Designing a minibinder against an HxlR family regulator from Chitinophaga

The target is a DNA-binding transcriptional regulator of the HxlR family from Chitinophaga, or possibly one domain of it.

Target sequence: MKEEILIYPPALCPFALTVQIIGGKWKPLILHLVSSGANRFSLLEKHLPGISRKMLANQLREMEKDGLLTREIFAEVPPRVEYSLTEMGTSLLIAVEPMLKWGEKYLTPQYKRHTALHS

Starting binder, 93 residues: SDAWQAAFDRRVKDAMKRAIERERKALAEIIAEGIREGRSLDETVEPAEERLERLRRAFRDELPDDPEIPEEALRQTREFLDGGLEELAELRQ

A model of the two together, with the target as the first chain:
């Protein structure tokens, strides 16, 4: 029996904390879209059909608070806001890629993903 | 935190104030160029109006995008754009 099994209280469990950070319908999609160049609120809204503006704003605020995104404000008329992944956000996107492949295999095997944002 | 948010809001308002001043200077240079080149009043004012209309269209396109922008900054921008167009229209009268 290996002594390396780590037991965490639920509030400190890295697995549970990670799920809280990426959980929900929208945050994994937002992470992917920002990495693919959809870096403005209007672009994100366009590629997330069904999201309300209030919900999108809340998701972005939470992701910034969790350290996944940064917000950059450009001094223009009108002010322009762009989002970028942090190092943590980029690392998280990589970490969840196996989850995407698992879902493609077991949950949506008939669906083929388009790469329109990448081209 | 409230302190972090207040500092953030102040930075956006300061950046907006500076951006508005840059646009005022750009408009003033457009008018000054028309005067230097002896253009008519209409020919002098029209490029400034076109610039403000482009900015106003961009403002409309961005307004629904990010409620994180402080309302005071948005109001300052609207006042500048609408007021500038009104002033230029009055000059043509």
């Amino acid at each position: 029996m290996k002594e390396e099994i780590l037991i965490y209280p639920p509030a400190l469990c890295p697995f549970a904390l990670t799920v809280q950070i990426i959980g929900g319908k929208w945050k994994p999609l937002i992470l992917h879209l920002v990495s693919s160049g959809a870096n403005r609120f209007s672009l994100l809204e366009k590629h997330l059909p069904g999201i309300s503006r209030k919900m999108l704003a809340n998701q972005l605020r939470e992701m910034e608070k969790d350290g996944l995104l940064t917000r950059e404000i450009f001094a223009e008329v009108p002010p322009r806001v762009e989002y970028s992944l942090t190092e943590m956000g980029t690392s998280l996107l990589i970490a969840v890629e196996p989850m995407l492949k698992w879902g493609e295999k077991y949950l949506t095997p008939q669906y083929k993903r388009h790469t329109a944002l990448h081209s | 935190s409230d302190a972090w948010q207040a500092a953030f809001d102040r930075r956006v308002k300061d950046a907006m104030k500076r951006a508005i001043e840059r646009e005022r200077k750009a408009l003033a240079e457009i008018i000054a160029e028309g005067i230097r080149e002896g253009r008519s009043l209409d020919e002098t004012v029209e490029p400034a109006e076109e610039r403000l209309e482009r900015l106003r269209r961009a403002f409309r396109d961005e307004l629904p995008d990010d409620p994180e922008i402080p309302e005071e900054a948005l109001r300052q921008t609207r006042e500048f754009l609408d007021g500038g167009l009104e002033e230029l229209a009055e000059l043509r009268q």

The site on the target includes helix residues Phe41, Ser42, Arg53, Arg61, Glu64 and Lys65, strand residues Arg71, Ile73, Val81 and Tyr83, and loop residues Arg40 and Ala75 through Pro79. All structures and outcomes here are computed predictions, not measurements. Each trial makes replacements in the best binder so far, called the reference, and is judged against it.

1. Asp66His alters a binder loop whose contacts are unknown, since the starting design cannot be placed reliably on the target. The predicted effect on binding is neutral, and the reference stays. His66 hydrogen-bonds to the backbone of target Pro79, with no evident benefit.

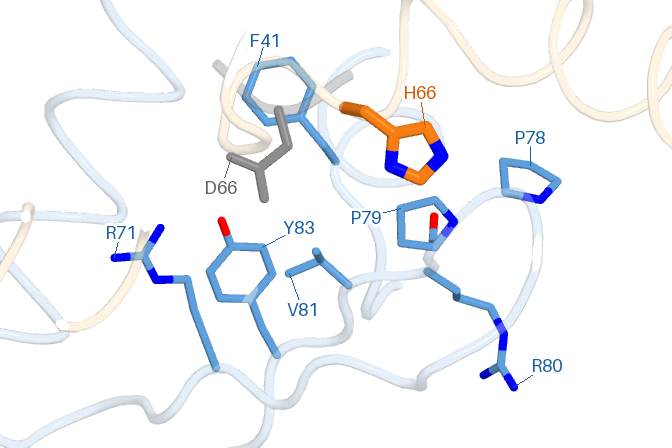
Asp66His, with the old side chain gray, the new one orange and target residues, including Phe41, Pro79 and Val81, blue. In every panel, a dashed line is a polar contact in that particular model; the discussion ignores those that don't recur across predictions.

2. Asp66Glu lengthens the same side chain and keeps its charge. It is expected to strengthen the complex, and this design becomes the reference. Glu66 only grazes target Phe41 and Val81, which explains little, though extra reach may help an acid near this arginine-rich site.

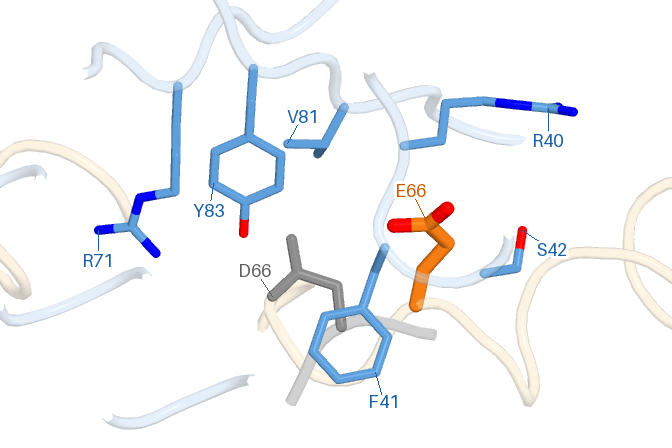
Asp66Glu with target Arg40, Phe41, Arg71, Val81 and Tyr83.

3. Leu63Ile, Asp65Gln and Glu68Val change the loop together. Leu63 has no stable partner, Asp65 rests against target Ser42, and Glu68 forms a salt bridge with target Arg71. The computed outcome is essentially no change, so none is kept. The binder shifts, with Ile63 brushing target Arg53, Gln65 on Lys54 and Val68 on Arg71. New packing by binder Met16 and Phe59 may offset the lost contacts.

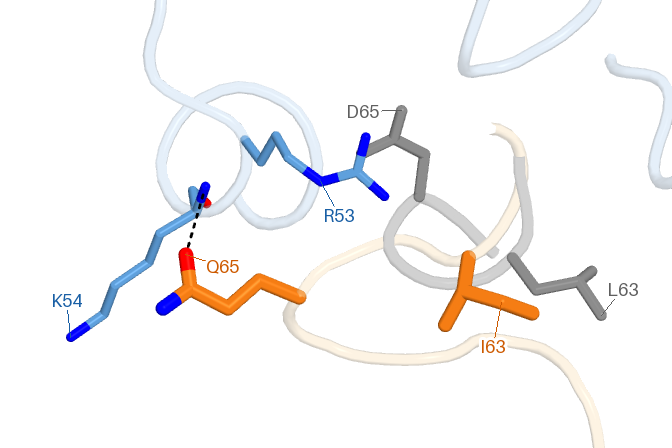
Asp65Gln and Leu63Ile with target Arg53 and Lys54, the old binder superimposed on the new pose.

4. Leu55His, Glu68Asp and Thr77Gln involve helix 2, the loop and helix 3. Leu55 lies against target Val77, Thr77 just reaches it, and Glu68 pairs with target Arg71. With these replacements the complex is predicted to form more readily, and all three carry forward. His55 and Gln77 both contact target Val77 and hydrogen-bond to the backbones of Val77 and Glu76, respectively. Asp68 bridges target Arg61 as well as Arg71. The added polar bonds plausibly help, but no single replacement can be credited.

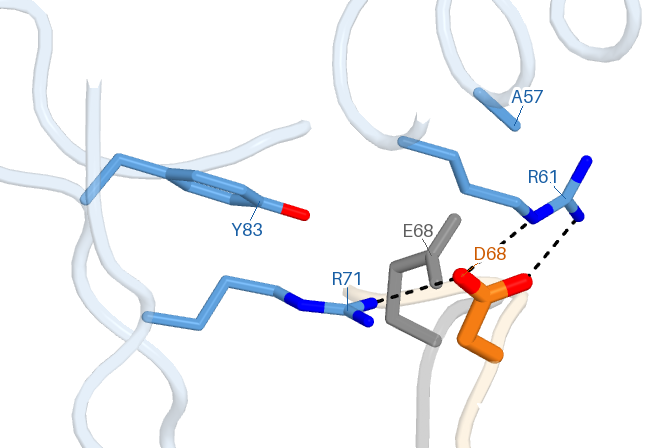
Glu68Asp with target Ala57, Arg61, Arg71 and Tyr83.

5. Gln76Arg changes a helix 3 residue with no lasting target contact. When you put it into the binder, predicted affinity holds, and the reference stays. Arg76 also finds no partner, which probably explains the indifference.

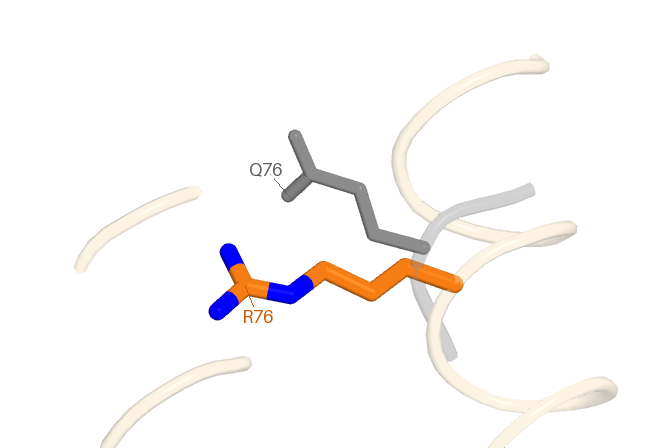
Gln76Arg, with no target residue near enough to draw.

6. Ala6Glu adds charge at a helix 1 position that does not engage the target. The computed call is neutral, so Ala6 remains. The glutamate likewise seems to sit outside the interface.

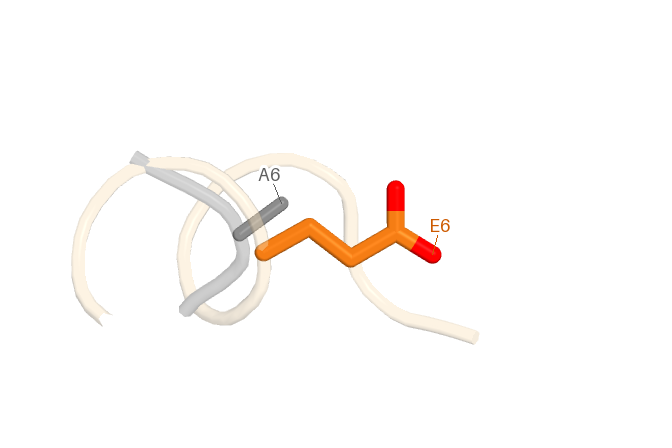
Ala6Glu, with no target residue within drawing range.

7. Pro67Lys replaces a loop proline that sits against target Phe41. It is expected to weaken the complex and is dropped. Lys67 only skims target Arg61, and the binder shifts, gaining contacts along the target loop while its Trp4 leaves target Lys65 and its Phe8 leaves Arg71 and Ile73. Proline probably supplies both a nonpolar surface for the aromatic ring and useful rigidity.

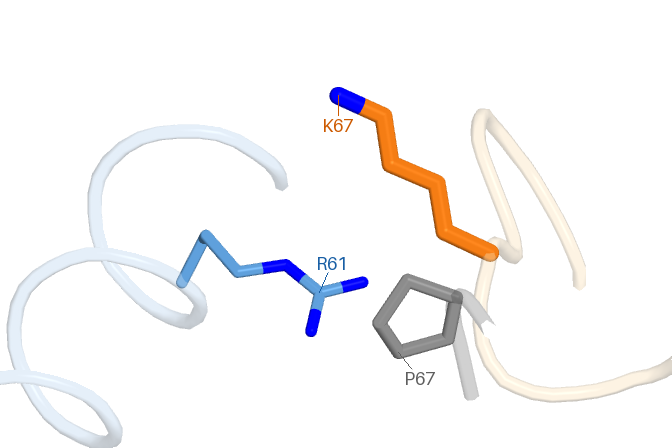
Pro67Lys with target Arg61, the old binder overlaid on the new pose.

8. Asp65Asn neutralizes a loop residue that now forms a salt bridge with target Arg40 and hydrogen-bonds to the side chain and backbone of Ser42. The modelled outcome for binding is a steep decline, so Asp65 stays. Asn65 lies against target Arg53 instead, and binder Trp4 and Arg11 lose contacts too. Because the two side chains are similar in size, the carboxylate's charge and ability to accept hydrogen bonds likely matter.

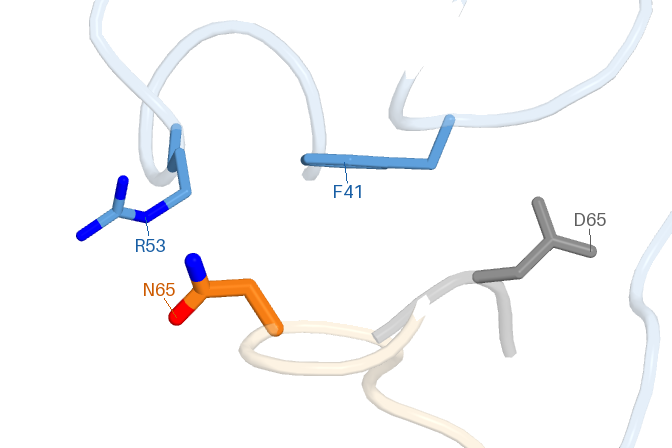
Asp65Asn with target Phe41 and Arg53, the old binder overlaid on the new pose.

9. Arg22Gln shortens a helix 1 residue that hydrogen-bonds to the backbone of target Ala75. The complex is predicted to form about as readily, and Arg22 is retained. Gln22 hardly reaches Ala75, suggesting that this bond contributes little.

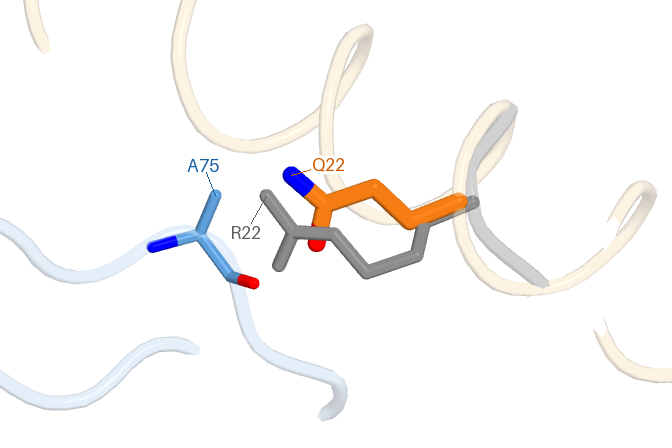
Arg22Gln with target Ala75.

10. Asp2Glu, Phe59Tyr and Gln77Leu come together. Asp2 has no regular partner, Phe59 in helix 2 covers target Val77 and Pro78, and Gln77 bonds to the backbone of target Glu76 while touching Val77. When you make these replacements, predicted affinity falls, and none is kept. Glu2 and Tyr59 make no stable contact, and Leu77 meets target Val77 and Pro78 without the hydrogen bond. Losing either the ring packing or that bond could be responsible.

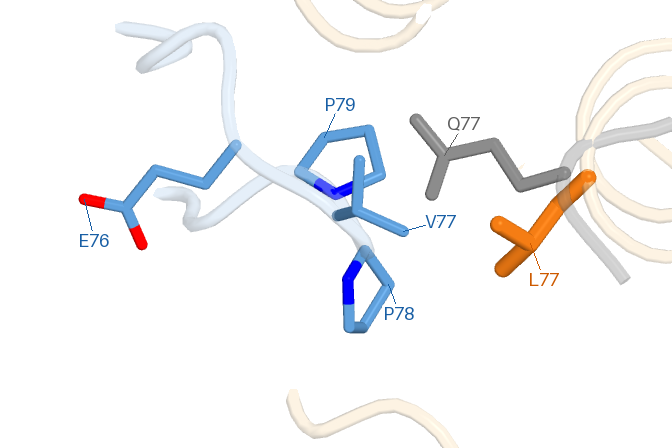
Gln77Leu with target Glu76, Val77, Pro78 and Pro79.

11. Trp4Phe, Met16Ala and Arg75Glu alter helices 1 and 3. Trp4 leans on target Lys65, Met16 leans on target Pro79, and Arg75 has no persistent contact. The predicted effect is favorable, and all three join the reference. Phe4 contacts target Glu64 and Lys65, while Glu75 remains unengaged. Ala16 scarcely touches target Pro79, where binder Gln77 takes over from Leu74. Smaller side chains may seat helix 1 better, though their effect cannot be separated from the charge reversal.

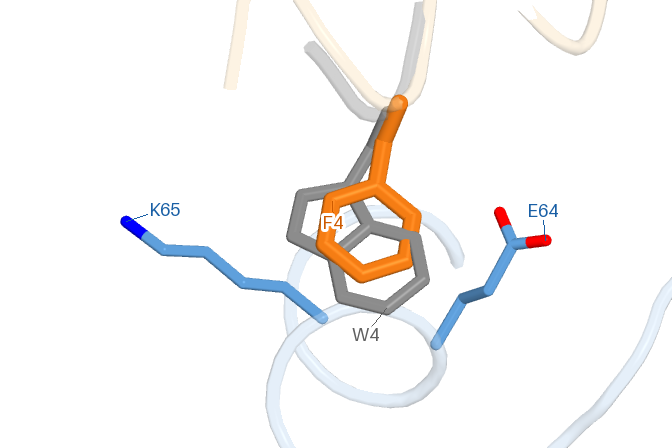
Trp4Phe with target Glu64 and Lys65.

12. Asp9Ala removes a helix 1 acid that has no consistent target partner. It is expected to strengthen the complex and carries forward. Ala9 has no partner either, but binder Gln5 now rests on target Arg61. The benefit is probably indirect, as alanine suits a helix better than aspartate does.

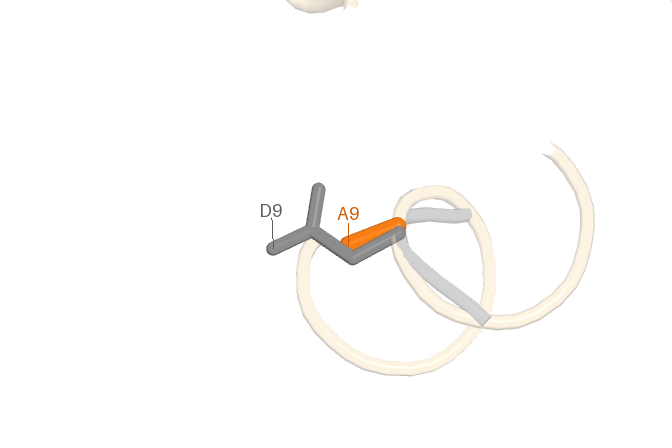
Asp9Ala, with no target residue close enough to show.

13. Pro64Ala changes a loop residue whose backbone hydrogen-bonds to target Arg53. The computed outcome is a decline, so Pro64 stays. Ala64 preserves the bond, but binder Ile69 comes away from target Pro79. The proline may help by restricting the loop's shape.

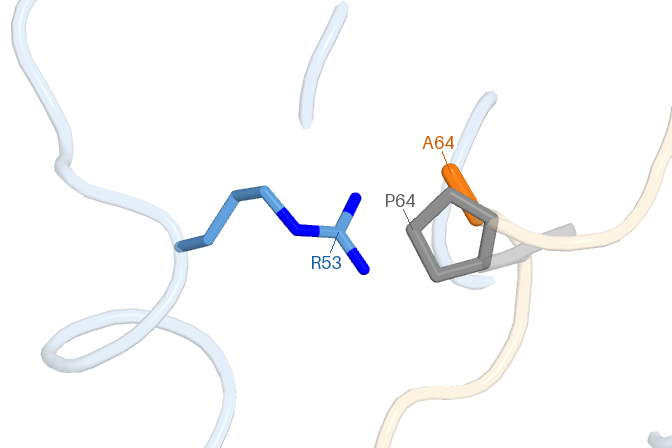
Pro64Ala with target Arg53.

14. Gln5Phe, Glu66His and Gln77Leu replace three polar residues. Gln5 touches target Arg61 and hydrogen-bonds to Arg71. Glu66 by now has a salt bridge to target Arg71, a hydrogen bond to Tyr83 and contact with Val81. Gln77 bonds to the backbone of target Glu76 and lies against Val77 and Pro79. The complex is predicted to form far less readily, and the reference stands. Phe5 and Leu77 still pack but lose their hydrogen bonds, while His66 keeps the bond to target Tyr83 and meets Phe41, without the salt bridge. The lost polar bonds are a likely cause, though each one's share is unknown.

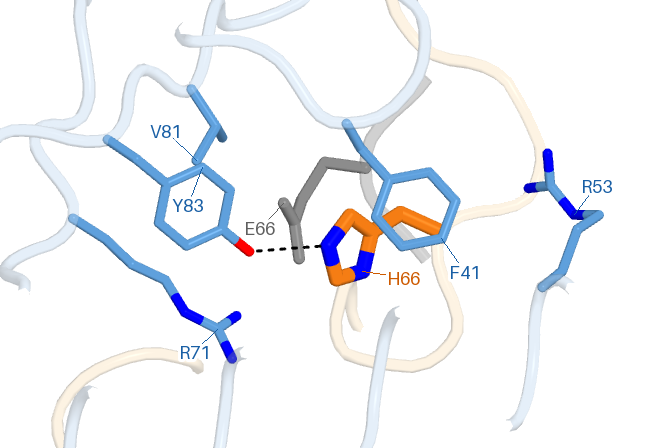
Glu66His with target Phe41, Arg53, Arg71, Val81 and Tyr83.

15. Phe8Leu removes a helix 1 ring that spans target Arg71, Ile73 and Val81. When you put leucine there, predicted affinity falls, so Phe8 remains. Leu8 keeps the first two contacts but misses Val81, and binder Gln5 loses its bond to Arg71. The larger, flatter ring appears to cover this strand surface better.

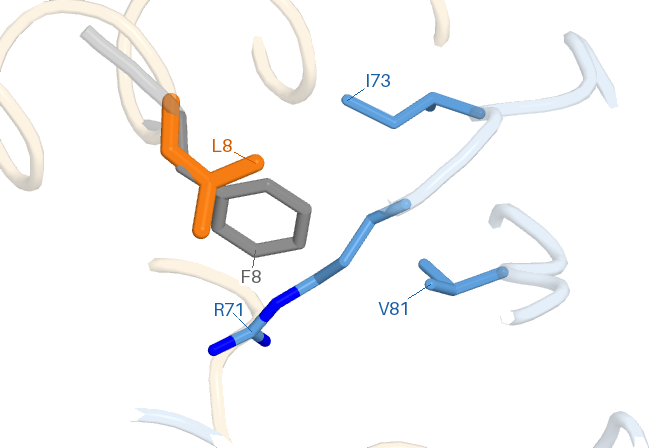
Phe8Leu with target Arg71, Ile73 and Val81.

16. Phe8Tyr, Arg11Glu and Pro67Glu change that same ring, a helix 1 arginine lying on target Ile73, and the proline on target Phe41. The computed call is strongly unfavorable, and none is kept. Tyr8 misses target Val81, Glu11 still touches Ile73, and Glu67 moves to target Arg53, its backbone bonding to Arg61. Binder Glu66 loses its salt bridge to Arg71 and its contact with Val81. That disruption may explain the drop, but it cannot be assigned to one replacement.

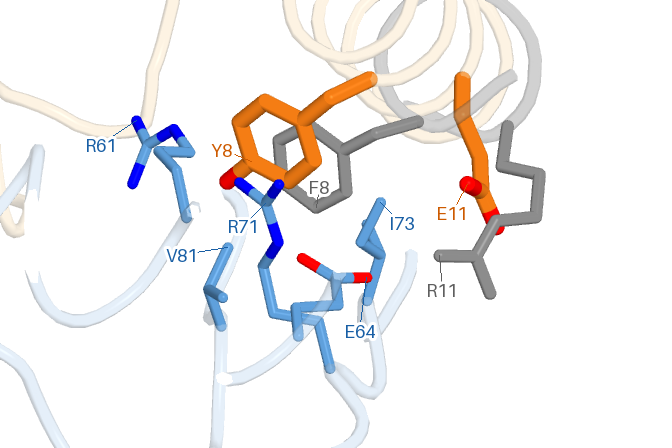
Phe8Tyr and Arg11Glu with target Arg61, Glu64, Arg71, Ile73 and Val81.

The best design overall comes from trial 12 and is predicted to bind far better than the start, with a confidently modelled interface. It carries Trp4Phe, Asp9Ala, Met16Ala, Leu55His, Asp66Glu, Glu68Asp, Arg75Glu and Thr77Gln.

Final binder: SDAFQAAFARRVKDAAKRAIERERKALAEIIAEGIREGRSLDETVEPAEERLERHRRAFRDELPDEPDIPEEALEQQREFLDGGLEELAELRQ

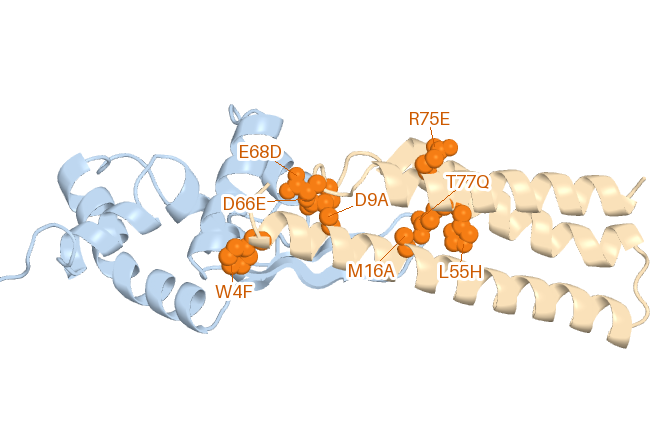
The whole final complex, with the target pale blue, the binder pale orange and side chains that differ from the start as orange spheres.

For this target, the predictions favor a binder loop with precisely placed acids: Asp65 for target Arg40 and Ser42, Glu66 for Arg71 and Tyr83, and Asp68 for Arg61 and Arg71. They also favor prolines at binder positions 64 and 67, probably to hold that arrangement.

In the binder's helices, they favor Phe8 over the target's strands and alanine at position 9. Combined trials give less direct support to Phe4 against target Glu64 and Lys65, Phe59 against target Val77 and Pro78, and His55 and Gln77, which both pack against the target loop and hydrogen-bond to its backbone.

The predictions argue against neutralizing binder Asp65 in the final arrangement, replacing either loop proline or shrinking Phe8. Tyrosine at 8 or 59 and leucine at 77 also look unpromising, although they appear only alongside other replacements. Simply adding charge away from the interface, as at binder positions 6 and 76, brings no predicted gain.